# Fitting a nanobody to an acidic helix on a Ciona UPAR/Ly6 protein

The site on this UPAR/Ly6 domain-containing protein from Ciona intestinalis posed a mixed chemical problem. A short helix rich in glutamate ended beside a hydrophobic patch, so a binder had to accommodate charged side chains, backbone polar groups and nonpolar surface within a small area.

Target sequence: MYLNYFVRPPRRGLRCLVCYKARSHEECEATGTIKRCLRNEQQCATDIRTLNWGRKEITKYCKQEAACLNERKQNPVDCRNNGPNKLCRCCCGSDLCNMDATLCTGSI

Starting nanobody: QVQLQESGGGLVQPGGSLRLSCAASGSVSLIYRMGWYRQPPGKQREWVATILKSGVLVYADSVKGRFAISRDNAKNTVYLQMNDLKPEDTAVYYCNAATIYEPSWGQGTQVTVSS

Predicted structure:
Amino acid sequence: MYLNYFVRPPRRGLRCLVCYKARSHEECEATGTIKRCLRNEQQCATDIRTLNWGRKEITKYCKQEAACLNERKQNPVDCRNNGPNKLCRCCCGSDLCNMDATLCTGSI
Amino acid sequence: QVQLQESGGGLVQPGGSLRLSCAASGSVSLIYRMGWYRQPPGKQREWVATILKSGVLVYADSVKGRFAISRDNAKNTVYLQMNDLKPEDTAVYYCNAATIYEPSWGQGTQVTVSS
Repeated sequence: MYLNYFVRPPRRGLRCLVCYKARSHEECEATGTIKRCLRNEQQCATDIRTLNWGRKEITKYCKQEAACLNERKQNPVDCRNNGPNKLCRCCCGSDLCNMDATLCTGSI
Repeated sequence: QVQLQESGGGLVQPGGSLRLSCAASGSVSLIYRMGWYRQPPGKQREWVATILKSGVLVYADSVKGRFAISRDNAKNTVYLQMNDLKPEDTAVYYCNAATIYEPSWGQGTQVTVSS
């Protein structure tokens, strides 16, 4: 099989910010890594878990579109403003889109 | 490619101060943040401080209030002012530049805090 690597504009795998359990979007941006996602990962994800005392855990990563669609159905239950362990899971489909701190903050 | 050169490490007594420098050269326009990491003896490398392209400063809890990161954009240089140094700050300090491609690392500079 021969890939067209000579003249085609690059068809890039999506790029996403990746971080694990950061305490803020700024900490995620400060310590995270830009990763070129796998071919089956067409979305950038941001998961925001609210812990006791209002502390947050923010995780960002590459994610499959099918997982994003399934999780969107879960947000009405998991991303409720009732008590600890609230989990909001958000996806976006453009290059580096989860670097945007407003994507899955309190302004949804 | 981005090349990084650290300087300013050394031996200092507890309570003392040091200022680390990291000069970036090469494809510096690709850099979207610069920061410092450290590797204590026998431990994994750990994040210390970052300055974002926006100018926002972010610190690890263990150094907050004692260390200050800053930069001189004209010189493509980032500094780490380390005050009130403690023996647990002993480590090799690495400068890091994140780009939209591979990150770049310096060779490291030794900081030793000992009586």

Residues were numbered sequentially along each chain. All structures and effects on binding were computational judgments from a predicted interface, and none was measured.

The target's helix included E26, E27, E29, A30 and T31, followed by G32 in a loop and I34 in a strand. The nanobody's R33 hydrogen-bonded to the backbone of E29, A30 and G32. Its Y32 lay against I34, its CDR2 residues T50, L52 and V58 gathered around A30, and its framework residues W47 and D61 met T31 and R23, respectively. Each mutant was compared with the template, the best design up to that point.

## 1. Positions 32 and 50

Replacing Y with L at position 32 and T with I at position 50 was expected to reduce affinity. In the template, Y32 of CDR1 rested on the target's I34, and T50 hydrogen-bonded to the backbone of the target's A30. The mutant could not be placed reliably. Losing either the aromatic ring or the threonine hydroxyl may have mattered.

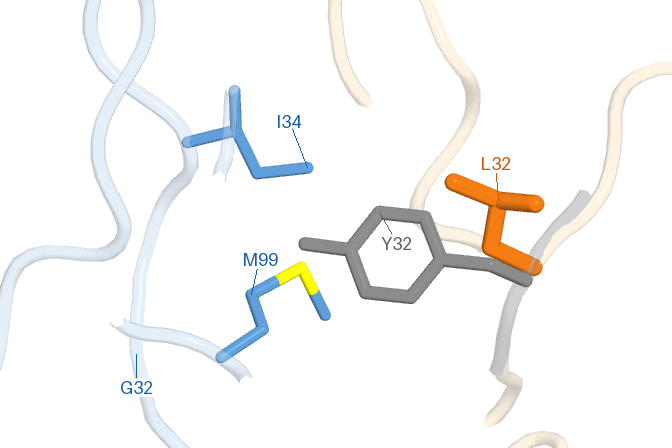
Y to L at position 32, overlaid on the template's pose near G32, I34 and M99, with the old side chain gray, the new one orange and target residues blue. The close-ups each come from a single predicted structure, whose polar contacts are dashed; the discussion ignores those that don't recur across predictions.

## 2. Positions 52 and 100

With L to Y at position 52 and I to Y at position 100, expected affinity fell sharply. L52 had covered the target's E29 and A30, while I100 in CDR3 only grazed its R15 and I34. No dependable binding geometry emerged. A tyrosine ring may have been too bulky against the helix, though the CDR3 replacement could also have been responsible.

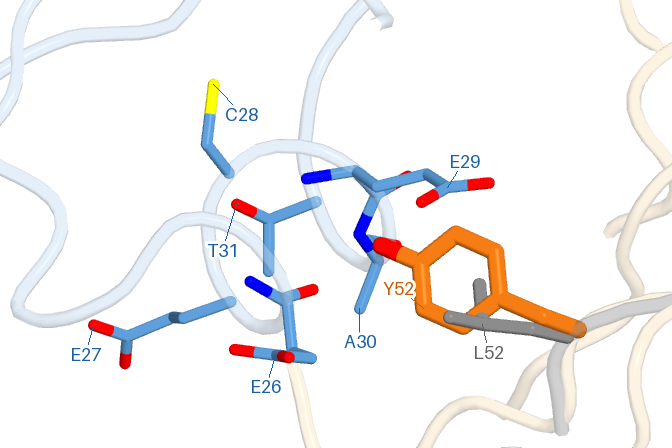
L to Y at position 52, overlaid on the template's pose beside target residues E26 to T31.

## 3. Positions 58 and 99

The pairing of V to I at position 58 with T to I at position 99 was predicted to weaken binding. V58 had sat against the target's E26 and A30, and T99 in CDR3 had no consistent partner. The mutant's placement was uncertain, and the old contacts did not show which replacement was costly.

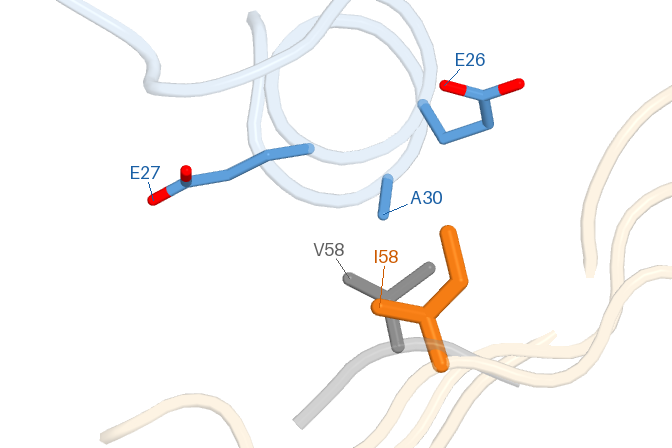
V to I at position 58, with the target's E26, E27 and A30.

## 4. Positions 52 and 99

Changing L to N at position 52 and T to I at position 99 also lowered expected affinity. Asparagine put a polar amide where leucine had covered the target's E29 and A30, plausibly a poor match for alanine's methyl group. However, no clear pose was found, and the isoleucine shared with mutant 3 was another suspect.

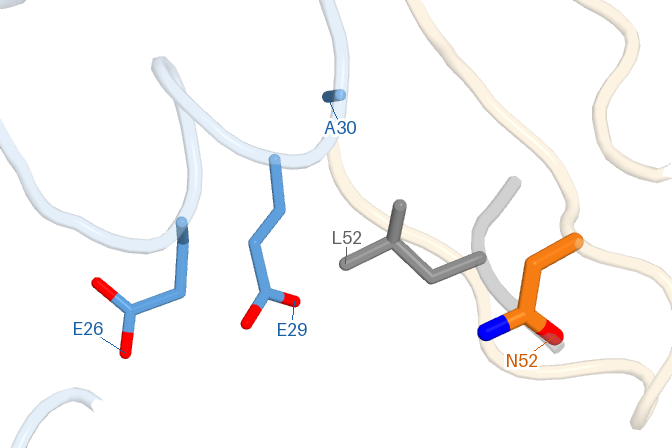
L to N at position 52, with the target's E26, E29 and A30.

## 5. Positions 33 and 52

Together, R to W at position 33 and L to I at position 52 were expected to enhance affinity. Tryptophan gave up arginine's hydrogen bonds to the target backbone and lay against the target's E29, I34 and M99. I52 kept leucine's contacts with E29 and A30 and added E26.

Elsewhere, the nanobody's Y32 reached the target's L96, W47 met A30, and K53 formed a backbone hydrogen bond with E29. Broader nonpolar burial seemed to outweigh the lost bonds, although neither replacement could be credited alone. This mutant became the template.

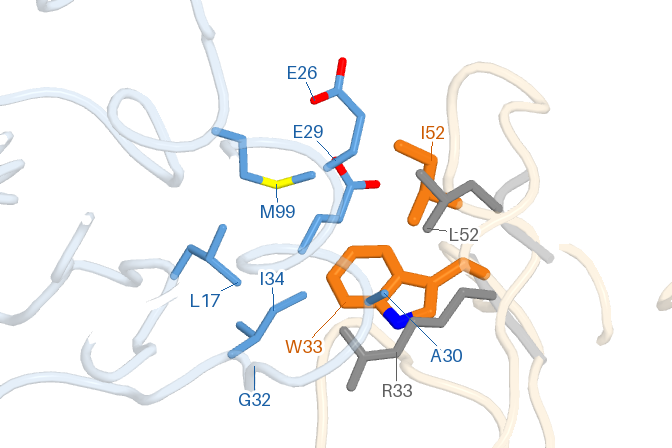
R to W at position 33 and L to I at position 52, with target residues including E26, E29, A30, I34 and M99.

## 6. Positions 32 and 52

A large loss of affinity was predicted for Y to F at position 32 with I to L at position 52. Y32 had touched the target's I34 and L96, and I52 its E26, E29 and A30. Removing a hydroxyl and moving a branch point were small changes, yet the complex no longer settled into a credible arrangement. The old contacts offered no clear reason.

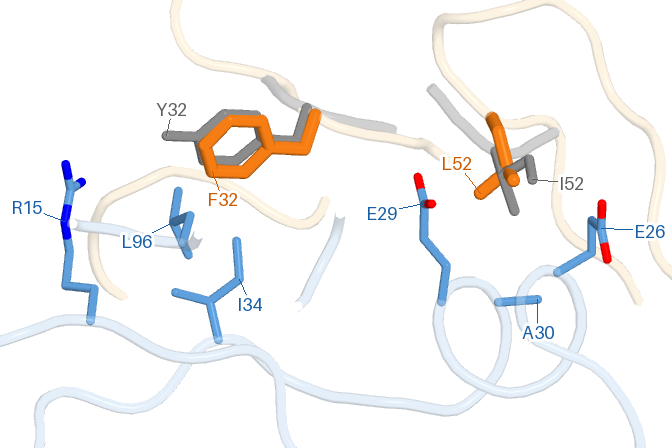
I to L at position 52 and Y to F at position 32, overlaid on the template's pose near the target's E26, E29, A30, I34 and L96.

## 7. Positions 50 and 101

T to I at position 50, combined with Y to I at position 101, was expected to reduce affinity greatly. Isoleucine could not reproduce T50's side-chain hydrogen bond to the target's A30, whereas Y101 in CDR3 had only brushed the target's R12. The pose was unresolved. As in mutant 1, the missing threonine hydroxyl was a possible cause, but it was never tested alone.

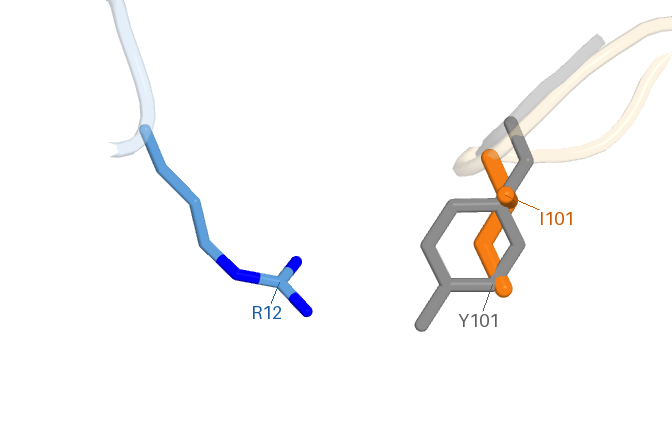
Y to I at position 101, overlaid on the template's pose near the target's R12.

## 8. Positions 33 and 52

Expected affinity dropped steeply after W to Y at position 33 and I to Y at position 52. W33 had spanned the target's E29, I34 and M99, with I52 against the helix nearby. The tyrosine pair gave no trustworthy pose. A smaller ring at 33 may have covered less surface, and tyrosine at 52 may have crowded the helix, as suspected in mutant 2.

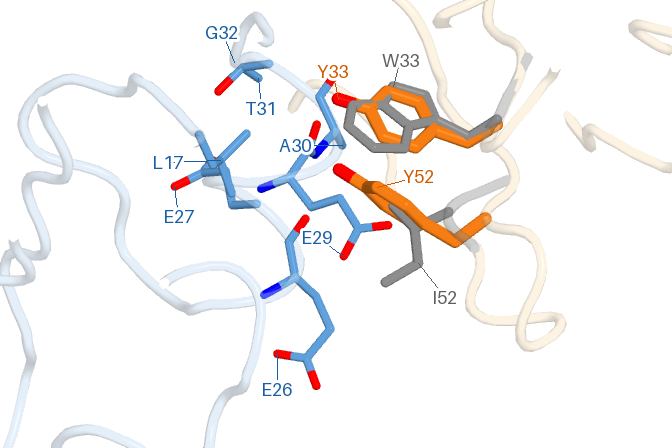
W to Y at position 33 and I to Y at position 52, overlaid on the template's pose near the target's L17, E26, E29, A30 and G32.

## 9. Positions 53 and 99

The mutant carrying K to L at position 53 and T to R at position 99 was predicted to bind much more weakly. K53 in CDR2 had shared a backbone hydrogen bond with the target's E29, and T99 had lightly touched its I34. The new orientation was indeterminate. Removing a positive charge near the acidic helix or adding one near I34 could each have been unfavorable.

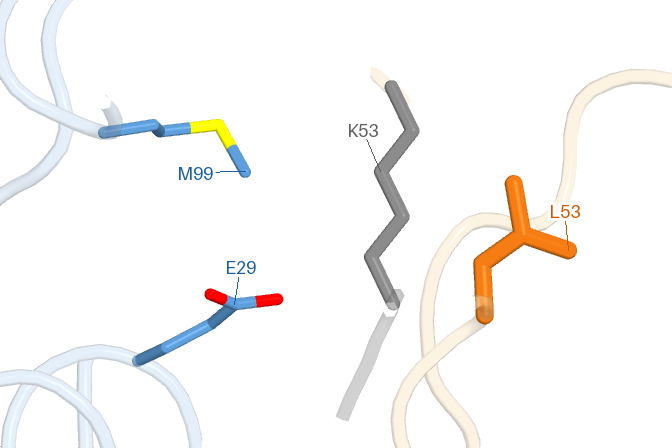
K to L at position 53, overlaid on the template's pose beside the target's E29 and M99.

## 10. Positions 32 and 58

Y to K at position 32 and V to H at position 58 brought a large decline in expected affinity. Y32 had lain against the target's I34 and L96, and V58 against its E26 and A30. Both replacements put more polar groups at nonpolar contacts, which might explain why the mutant found no convincing fit.

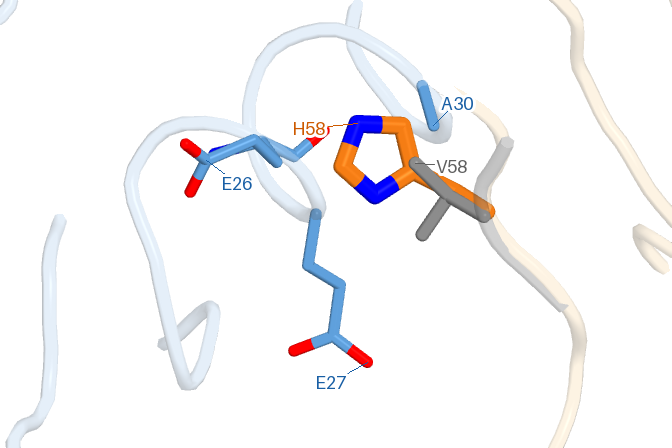
V to H at position 58, overlaid on the template's pose beside the target's E26, E27 and A30.

## 11. Positions 52 and 99

Swapping I for K at position 52 and T for I at position 99 was expected to cost much of the affinity. I52 had contacted the target's E26, E29 and A30, while T99 sat at the edge of its I34. Lysine might have paired with a glutamate, but no reliable pose supported that. Covering A30 may have mattered more than charge, though isoleucine at 99 again clouded the comparison.

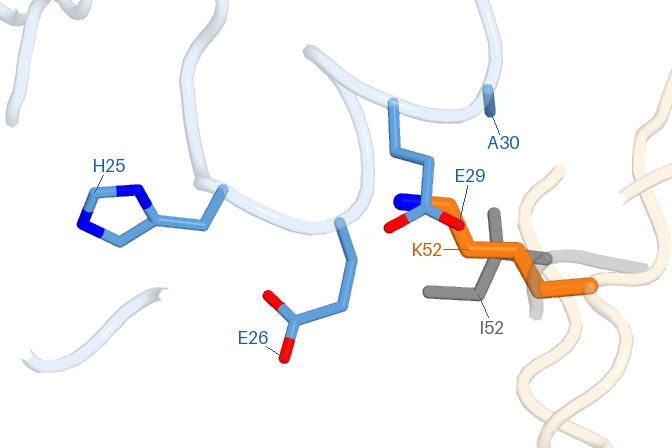
I to K at position 52, overlaid on the template's pose near the target's H25, E26, E29 and A30.

## 12. Positions 33 and 52

With W to K at position 33 and I to L at position 52, affinity was expected to rise. K33 traded tryptophan's broad contact for hydrogen bonds to the backbone of the target's E29, A30 and G32. Carbonyls at the end of a helix lack their usual partners and often welcome a positive donor. L52 retained the contacts with E26, E29 and A30.

The nanobody's Y32 shifted from the target's L96 to M99, and I100 picked up L96. W47's contact with A30 and K53's hydrogen bond disappeared. This mutant became the template. It differed from the starting nanobody only at position 33, so that comparison isolated a predicted advantage of lysine over arginine.

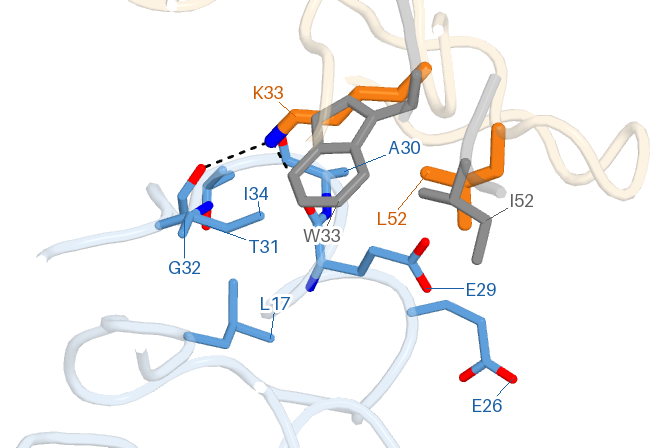
W to K at position 33 and I to L at position 52, with target residues including E26, E29, A30, G32 and I34.

## 13. Positions 32 and 56

Y to E at position 32 alongside V to R at position 56 was predicted to weaken binding severely. Y32 had rested on the target's E29, I34 and M99, and V56 in CDR2 on its E26. No firm pose remained. Glutamate may have been repelled by E29 and ill suited to the hydrophobic patch, and arginine near E26 did not rescue the pair.

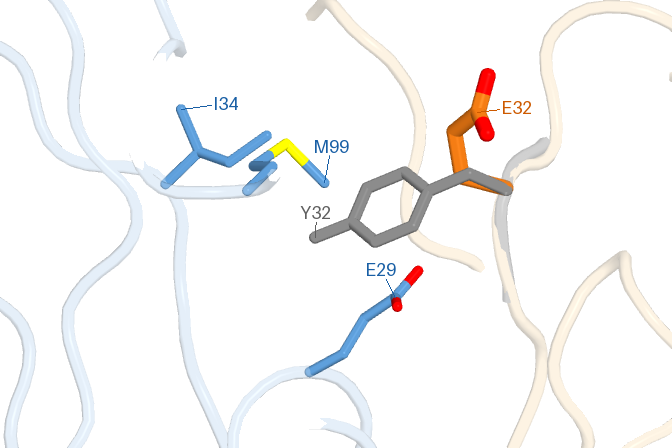
Y to E at position 32, overlaid on the template's pose beside the target's E29, I34 and M99.

## 14. Positions 30 and 33

For L to S at position 30 with K to R at position 33, expected affinity was far lower. Neither leucine nor serine at this CDR1 position engaged the target consistently. R33 kept lysine's backbone hydrogen bonds and added contact with the target's E29 and T31, while the nanobody's I100 lost the target's L96. The result agreed with the earlier preference for lysine, but the contacts did not account for its size, and serine may have contributed.

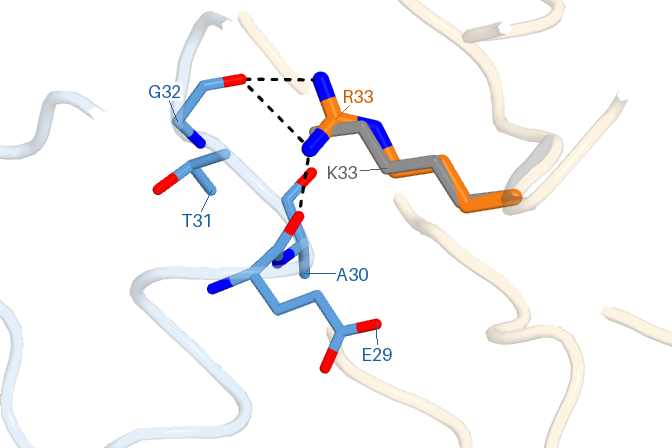
K to R at position 33, with the target's E29, A30, T31 and G32.

## 15. Positions 56 and 99

Replacing V with A at position 56 and T with N at position 99 was expected to enhance affinity. The smaller A56 kept only a light touch on the target's E26, and N99 skimmed its I34 as threonine had. These contacts did not explain the gain, and the credit could not be divided. Both replacements were carried into the template.

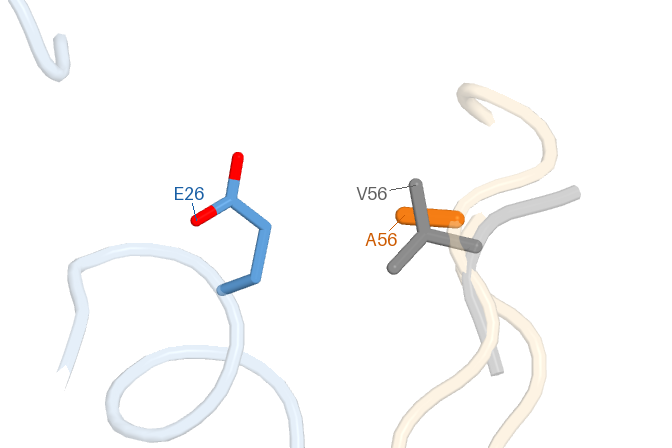
V to A at position 56, beside the target's E26.

## 16. Positions 33 and 58

K to L at position 33 and V to H at position 58 cut expected affinity heavily. Leucine could neither donate K33's hydrogen bonds to the target backbone nor offer tryptophan's broad surface. Histidine, as in mutant 10, displaced a compact valine, here lying against the target's E26, E27 and A30. Either change might have caused the loss of a well-defined pose.

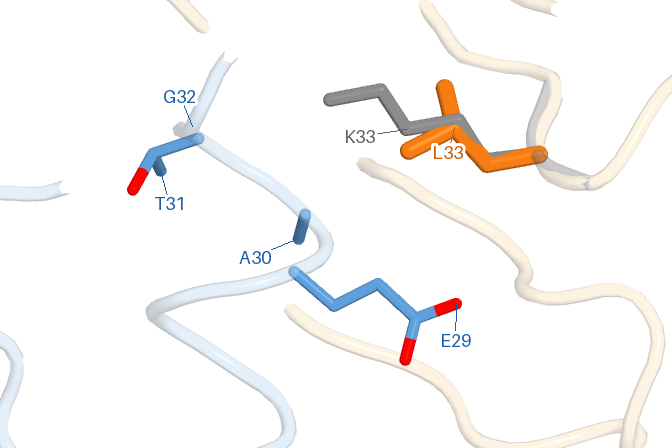
K to L at position 33, overlaid on the template's pose near the target's E29, A30, T31 and G32.

## What the predictions favored at this site

Mutant 15 was the best design overall, carrying R to K at position 33, V to A at position 56 and T to N at position 99. It was expected to bind far more strongly than the starting nanobody, although its modelled interface was only moderately confident.

Final nanobody: QVQLQESGGGLVQPGGSLRLSCAASGSVSLIYKMGWYRQPPGKQREWVATILKSGALVYADSVKGRFAISRDNAKNTVYLQMNDLKPEDTAVYYCNAANIYEPSWGQGTQVTVSS

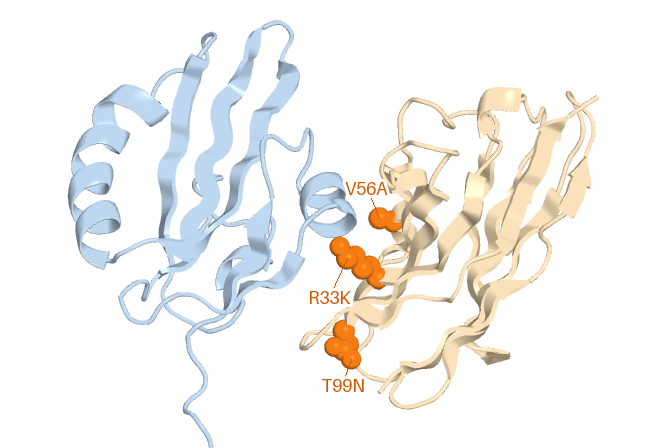
The final complex, with the target pale blue, the nanobody pale orange and the side chains that differ from the start as orange spheres.

The predictions favored lysine at nanobody position 33, donating hydrogen bonds to the target backbone at E29, A30 and G32. Tryptophan offered a nonpolar alternative when paired with I52. Around the target's A30, they favored compact side chains: T50, leucine or isoleucine at 52, and V58. Y32 and I100 covered the target's hydrophobic I34, M99 and L96. In the framework, W47 met the target's T31 and D61 formed a salt bridge with its R23, although the nanobody's K64 left a like charge nearby. At the margins, small A56 and polar N99 were favored as a pair.

Every mutant that replaced Y32, T50 or V58 was predicted to bind more weakly, as was every one with tyrosine, asparagine or lysine at 52, or isoleucine or arginine at 99. Because these replacements came in pairs, they were cautions and not individual verdicts. Overall, the predictions favored a positive donor at the end of the helix and snug, uncharged contacts along its face, and they argued against bulky or charged groups over the target's A30.